The target is a protein kinase domain-containing protein from Strongyloidea, possibly just one domain of it.

Target sequence: MKLPIKWLAPETITTFTFSLKTDVFSFGVMVYEIFADGAEPWDGQTNAEVKVAVTEGKCLTFPKCTPEKLRKFFIQRVFAKNPALRATMAEVRLHSA

Starting minibinder: DREREFRAFRREARKYLDDDDDDDNKEFWRERREFLRDIFRALKGKDNEKALEKLVEDALDKYKDKIKRYGDDDPEKVVYLFEVRQFYLLKDFL

Every structure and outcome here is a computed prediction, and none has been measured in a laboratory.

What does R33Y+V78A do to the starting design? The pair is expected to hurt. In the binder's second helix, Tyr33 lies against the target's Gly38 as the arginine did, but nearby Arg37 loses its salt bridge to the target's Asp37. In the fourth helix, Ala78 hardly reaches the target's Leu3, which valine covered. Either loss could matter, and the starting design remains the running best.

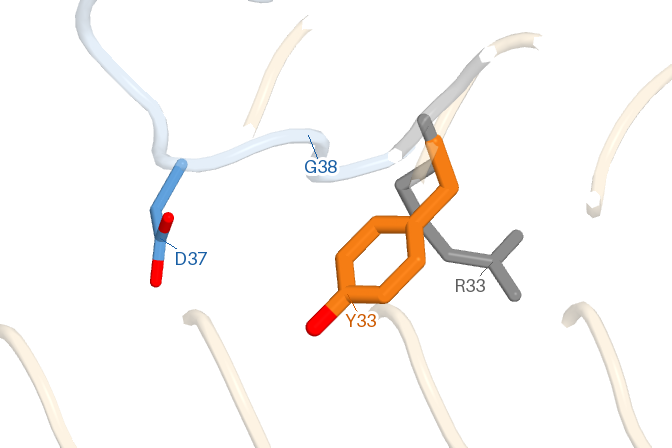
R33Y beside the target's Asp37 and Gly38, with the old side chain gray, the new one orange and target residues blue. Dashes in these pictures mark polar contacts in a single prediction; the discussion ignores those that don't recur across predictions.

How does R10K+D22N+F40Y+F87E compare? It is expected to make little difference and is not kept. The binder's Lys10 and Asn22 pick up contacts with the target's Phe18 and Lys2, respectively. Meanwhile Tyr40 keeps the target's Ile34 and Phe35 but lets go of Asp37 and Cys65, and Glu87 only grazes the target's Met30. The gains and losses may cancel.

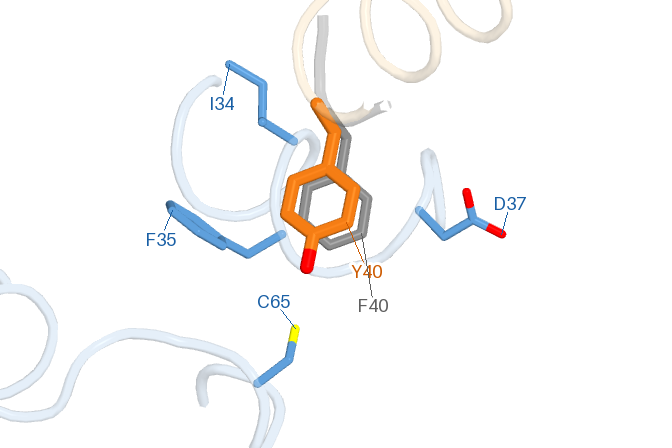
F40Y with the target's Ile34, Phe35, Asp37 and Cys65.

What happens with N25I+F40M+E76V+F82Y? This round is expected to hurt badly, and the binder can no longer be placed reliably on the target. Its Asn25 and Glu76 originally touch the target's Met1, while Phe40 and Phe82 cover largely hydrophobic patches around the target's Ile34 and Leu3. Disturbing both rings may be costly, but no single substitution can be blamed.

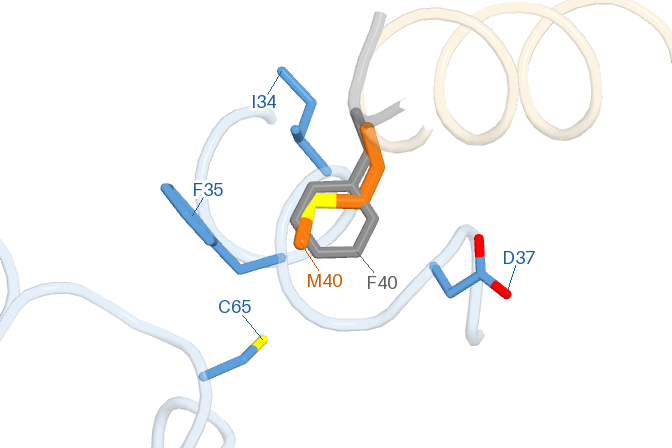
F40M with the target's Ile34, Phe35, Asp37 and Cys65.

Take F28M+L36D+I39L+F40Y, all in the second helix: what is the effect? It is expected to hurt severely, again leaving no dependable binding arrangement. Tyr40 was tolerated in round 2, which draws suspicion to the others. The binder's Leu36 lies against the target's Met30, Glu33 and Ile34, so an aspartate there would put negative charge beside an acid and two greasy side chains. That is a plausible cause, though untested alone.

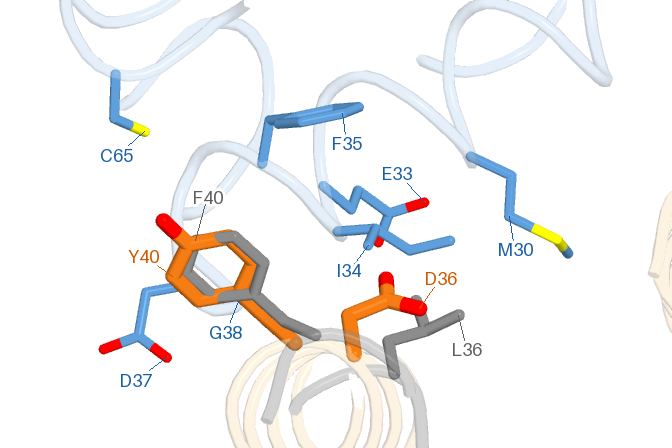
F40Y and L36D with target residues including Met30, Glu33, Ile34 and Phe35.

What about L89N alone, in the fourth helix? No real change is expected, and leucine stays. The binder's Leu89 touches the target's Asp23, Phe27 and Met89. Asparagine keeps the latter two contacts and hydrogen-bonds to Asp23. The position seems to straddle polar and hydrophobic surface, where a hydrogen bond can make up for a less greasy side chain.

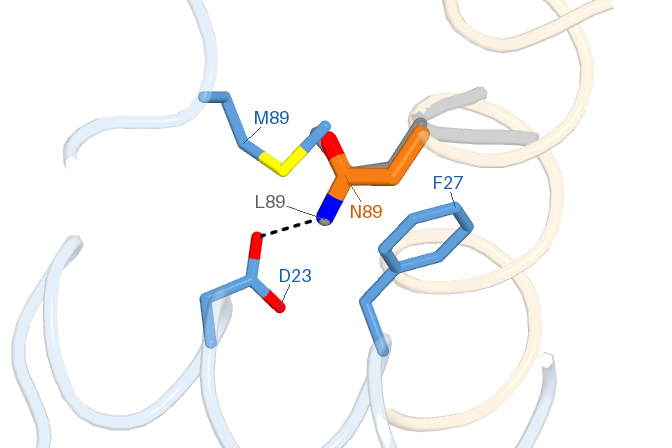
L89N with the target's Asp23, Phe27 and Met89.

Where does D24Q+L36A+E76N+Q86M lead? It is expected to help and becomes the running best. In the fourth helix, Met86 gives up glutamine's hydrogen bond to the backbone of the target's Phe27 but lies along Asp23, Ser26, Phe27 and Met30. A flexible, nonpolar chain plausibly suits that stretch. The binder's Asn76 adds a hydrogen bond to the backbone of the target's Met1, Ala36 keeps the target's Glu33 and Ile34 while losing Met30, and Gln24 makes no lasting contact. The credit belongs to the group.

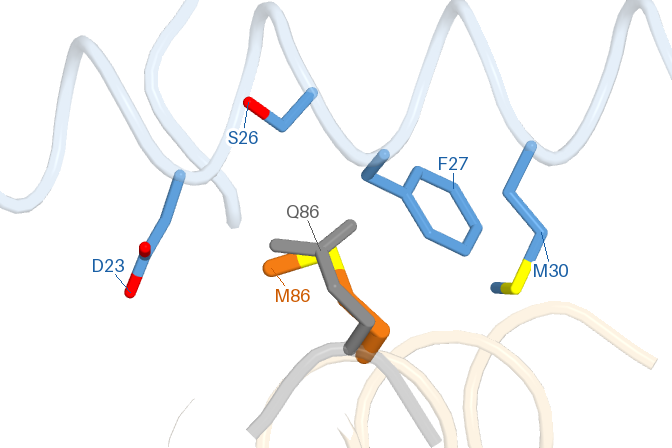
Q86M with the target's Asp23, Ser26, Phe27 and Met30.

How does R33Y fare by itself on this new design? It is expected to hurt a great deal. The binder's Arg33 now rests against the target's Gly38 and Glu40, whereas tyrosine keeps only Gly38. That target loop is rich in acids, so a long, positive side chain probably suits it better than a neutral ring. This suggests that Tyr33 also contributed to the setback in round 1.

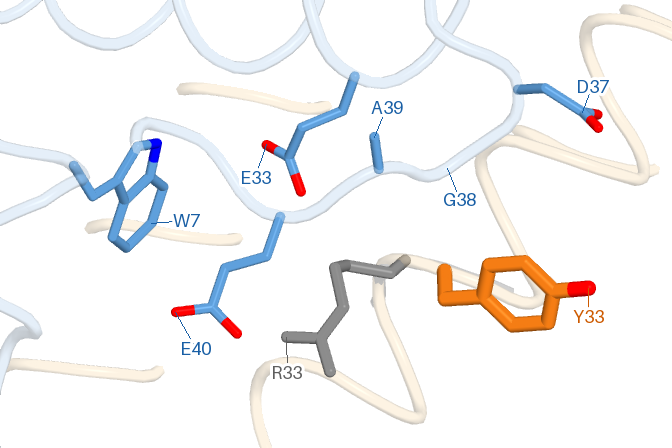
R33Y with target residues including Asp37, Gly38 and Glu40.

And R32Y, one position earlier in the helix? A large setback is expected: this substitution hurts too. The binder's Arg32 touches the target's Met30 and forms a salt bridge with Glu33. Tyrosine touches both and adds the target's Trp7, but cannot pair charges. The extra packing apparently does not repay the lost salt bridge.

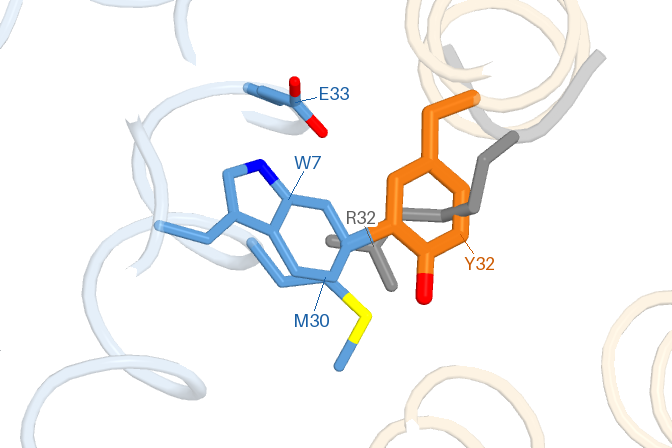
R32Y with the target's Trp7, Met30 and Glu33.

What comes of F6Y+D18Y+R32Q+R33L? The set is expected to hurt heavily, and no trustworthy complex emerges. In the first helix, it alters Phe6, which lies on the target's Phe18, Ser19 and Leu20, and Asp18, whose backbone bonds to the target's Leu3 and Asn47. It also removes both arginines facing the target's Glu33 and Glu40. Given rounds 7 and 8, that loss of charge is a likely contributor.

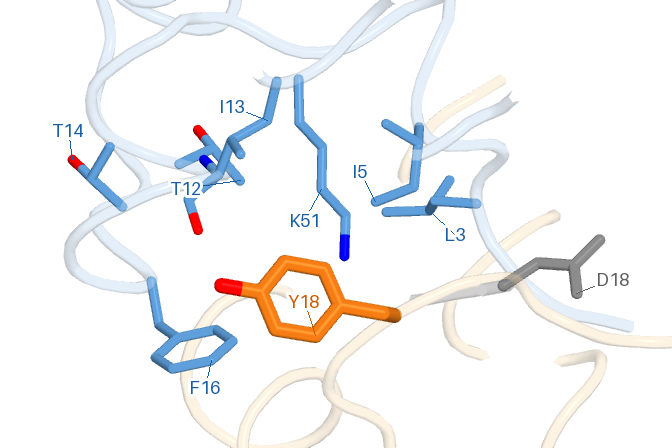
D18Y, with the variant laid onto the earlier design's pose, near target residues including Leu3, Ile5, Phe16 and Lys51.

Is F6I+I39L a gain, a loss or neither? The pair is expected to hurt. The binder's Leu39 meets the target's Ile34 just as isoleucine did, but Ile6 has no stable hold on the target's Phe18, Ser19 or Leu20. The shorter, branched side chain probably lacks the ring's reach, making position 6 the likelier cause.

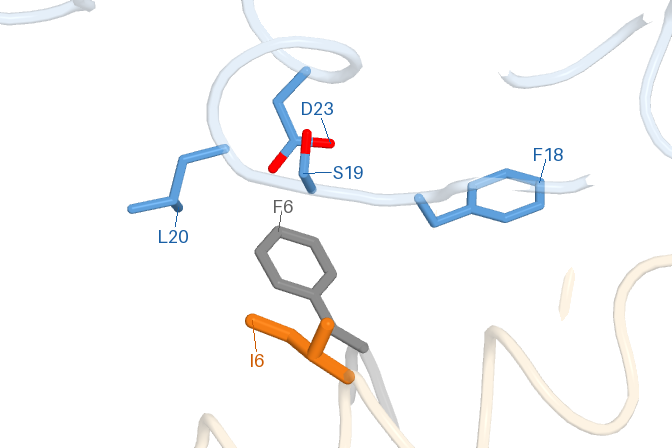
F6I with the target's Phe18, Ser19, Leu20 and Asp23.

What does K62Y do in the third helix? It is expected to help, and it joins the running best. Neither lysine nor tyrosine holds a contact with the target, so direct contacts do not explain the gain. Elsewhere, the binder's Asn25 comes to rest on the target's Lys6 and Trp7, while Phe6 leaves the target's Phe18. The effect may be indirect, through how the binder's helices settle.

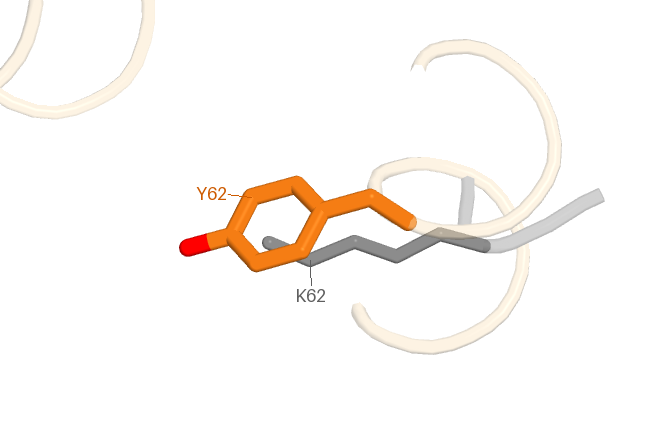
K62Y, with no target residue close enough to be drawn.

How does D22Y+K26E+L89R+F93Y turn out? It is expected to hurt considerably. The binder's Asp22 had a salt bridge to the target's Lys6, and Lys26 had bridges to the target's Glu40 and Asp43. All are lost, and Glu26 brings the wrong charge for those acids. Near the binder's C-terminus, Tyr93 gains hydrogen bonds but leaves the target's Leu70 and Phe74, perhaps because its hydroxyl fits that greasy pocket poorly. New contacts from Tyr22 and a salt bridge from Arg89 to the target's Asp23 do not rescue the design.

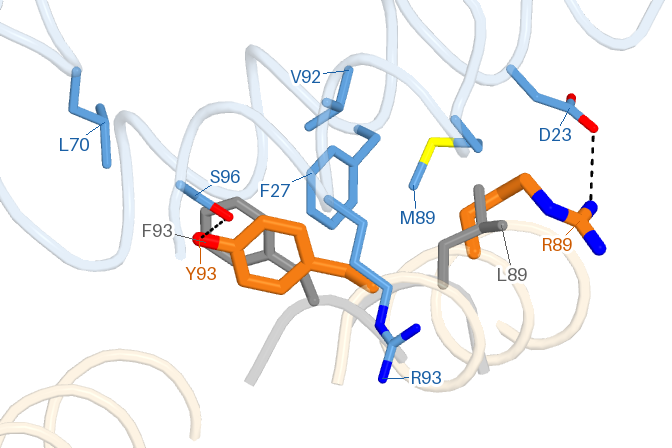
F93Y and L89R with target residues including Asp23, Phe27, Leu70 and Val92.

What follows from the two serines of D21S+A36S? They are expected to help, and both enter the running best. In the loop before the second helix, Asp21 only brushed the target's Lys2 and Asn47, whereas Ser21 makes a backbone hydrogen bond with Asn47. The binder's Ser36 keeps alanine's contacts with the target's Glu33 and Ile34, and Asn25 gains a bond to the backbone of the target's Lys6. A better seated loop could explain the gain, though neither serine is tested alone.

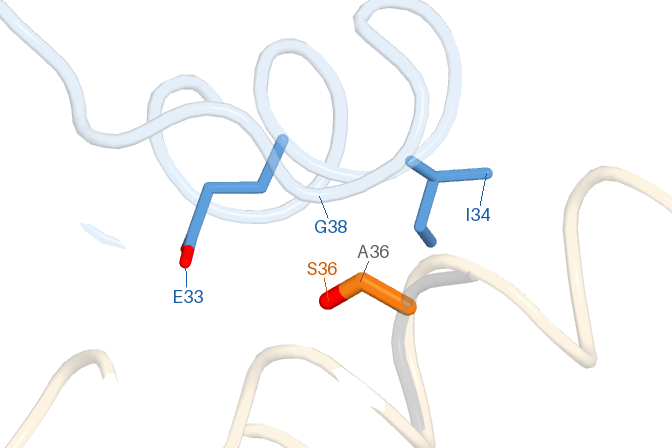
A36S with the target's Glu33, Ile34 and Gly38.

What is the effect of R14H+Y16N+M86I+F93N? The combination is expected to hurt badly. The binder's Phe93 fills a pocket lined by the target's Phe27, Leu70, Phe74, Val92 and Ser96, and small, polar Asn93 keeps only Phe27 of these. His14 also loses the target's Phe16, and Ile86 loses its Asp23, while the binder's position 16 is marginal either way. The emptied pocket is probably a major cost.

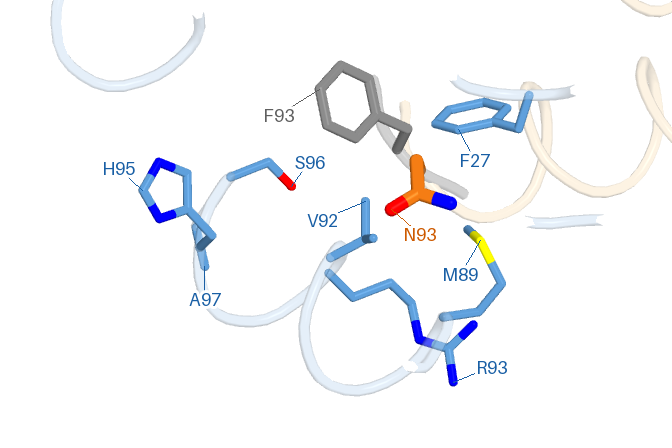
F93N with target residues including Phe27, Val92, Arg93 and Ser96.

How about R14P+R32F+R37K+L90I? These substitutions are expected to hurt sharply. Like tyrosine before it, the binder's Phe32 gains the target's Trp7 but forfeits the salt bridge to Glu33. Lys37 still touches the target's Asp37 yet no longer bridges to it, so equal charge does not guarantee equal geometry. Ile90 loses the target's Ile34, and Pro14 trades the target's Phe16 for Phe18 and may strain the first helix.

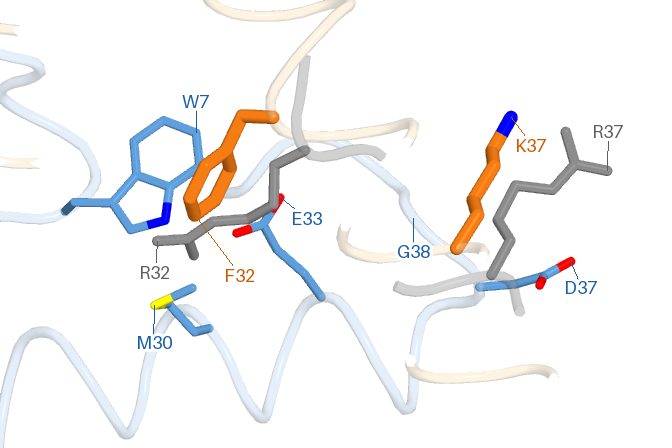
R32F and R37K with the target's Trp7, Met30, Glu33, Asp37 and Gly38.

What does R85V do on its own, in the fourth helix? It is expected to hurt. The binder's Arg85 forms a salt bridge with the target's Asp23, which short, neutral valine cannot reach. The binder shifts, and its Arg10 pairs with Asp23 instead, while its Asp22 loses the target's Lys6. The original bridge seems to help hold the binder in register.

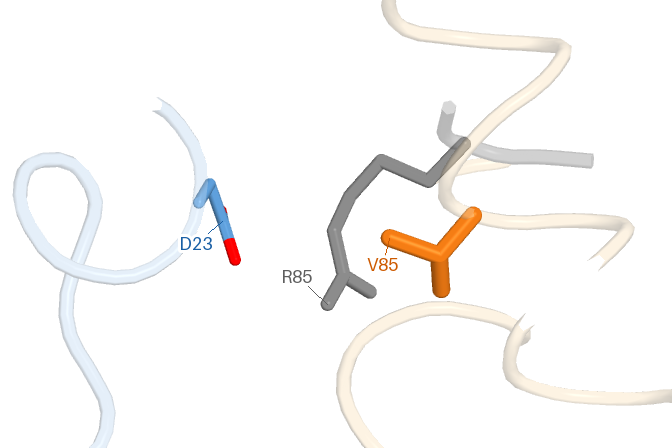
R85V with the target's Asp23.

Where does R10E+F40T+D92P+F93D leave the design? Far behind, as it is expected to hurt greatly. The binder's Asp93 abandons the hydrophobic pocket altogether, and Thr40 replaces broad ring packing with a hydrogen bond to the backbone of the target's Ile34. Glu10 loses arginine's bond to the backbone of the target's Phe18, and Pro92 may distort the end of the helix. The binder slides, plausibly because two aromatic anchors go at once.

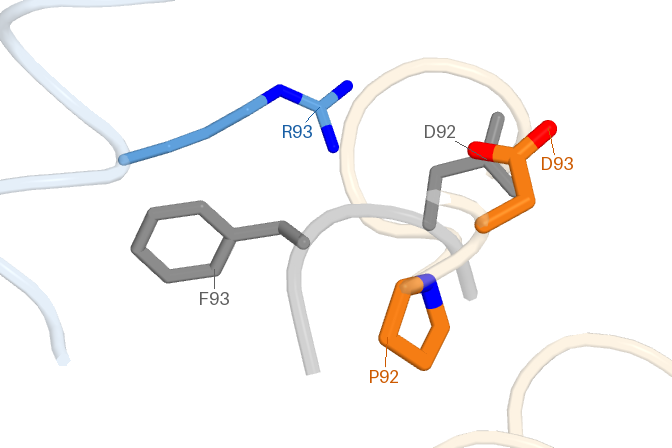
F93D and D92P near the target's Arg93, with the old binder laid onto the new pose.

What happens with P75I+D92A, at opposite ends of the fourth helix? The pair is expected to hurt. The binder's Ile75 only skims the target's first residues, and Ala92 sits closer against the target's Arg93 than aspartate did. Those contacts do not explain the decline. It may stem from the binder's Asn25 losing its hydrogen bonds to the backbone of the target's Ile5 and Lys6.

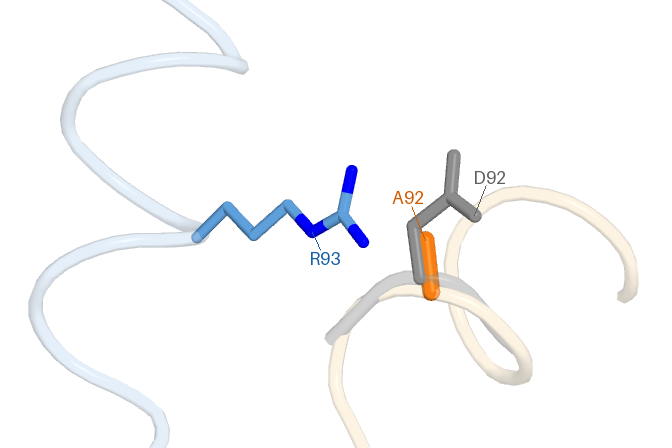
D92A with the target's Arg93.

How does L17N+R85M+M86S+L89V perform? It is expected to hurt severely. The binder's Asn17 gives up leucine's packing on the target's Ile5 and Phe16. Met85 cannot form the salt bridge to the target's Asp23, and Ser86 is too short to cover the stretch that methionine spanned. Only Val89 preserves its contacts, so the damage probably comes from the other substitutions.

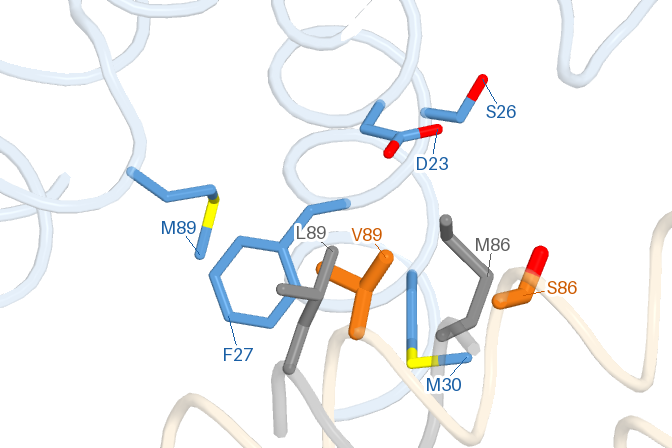
L89V and M86S with the target's Asp23, Ser26, Phe27, Met30 and Met89.

The best design overall is the one from round 13, carrying D21S+D24Q+L36S+K62Y+E76N+Q86M. It is predicted to be far better than the start, with a confidently modelled interface.

Final sequence: DREREFRAFRREARKYLDDDSDDQNKEFWRERREFSRDIFRALKGKDNEKALEKLVEDALDYYKDKIKRYGDDDPNKVVYLFEVRMFYLLKDFL

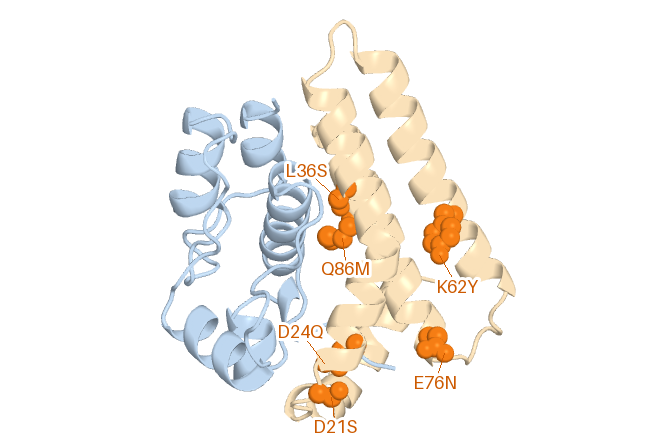
The whole final complex, with the target pale blue, the binder pale orange and the side chains that differ from the start as orange spheres.

The predictions favor a hydrophobic center built from the binder's second and fourth helices. Phe93 fills the target pocket around Phe27, Leu70 and Phe74, Phe40 covers the target's Ile34 and Phe35, and Met86 and Leu90 lie over its Phe27 and Met30. The binder's Phe82 and Leu17 extend the packing to the target's Leu3, Ile5 and Phe16. Much of this evidence comes from combined substitutions, so individual contributions remain uncertain.

Around that center, the predictions favor positive side chains facing the target's acids. The clearest cases, each tested alone, are the binder's Arg32 at Glu33, Arg33 near the Glu40 loop and Arg85 at Asp23, although Arg33 has no steady contact in the final model. The binder's Lys26 and Arg37 fit the same pattern, and its polar Ser21 and Asn25 hydrogen-bond to the target's Asn47. Binder position 36 accepts alanine or serine, position 89 accepts asparagine, and Tyr62 helps without touching the target.

The predictions argue against trading those arginines for rings or other neutral side chains, putting acids at binder positions 26 or 36, and replacing the rings at 40 and 93 with small polar residues.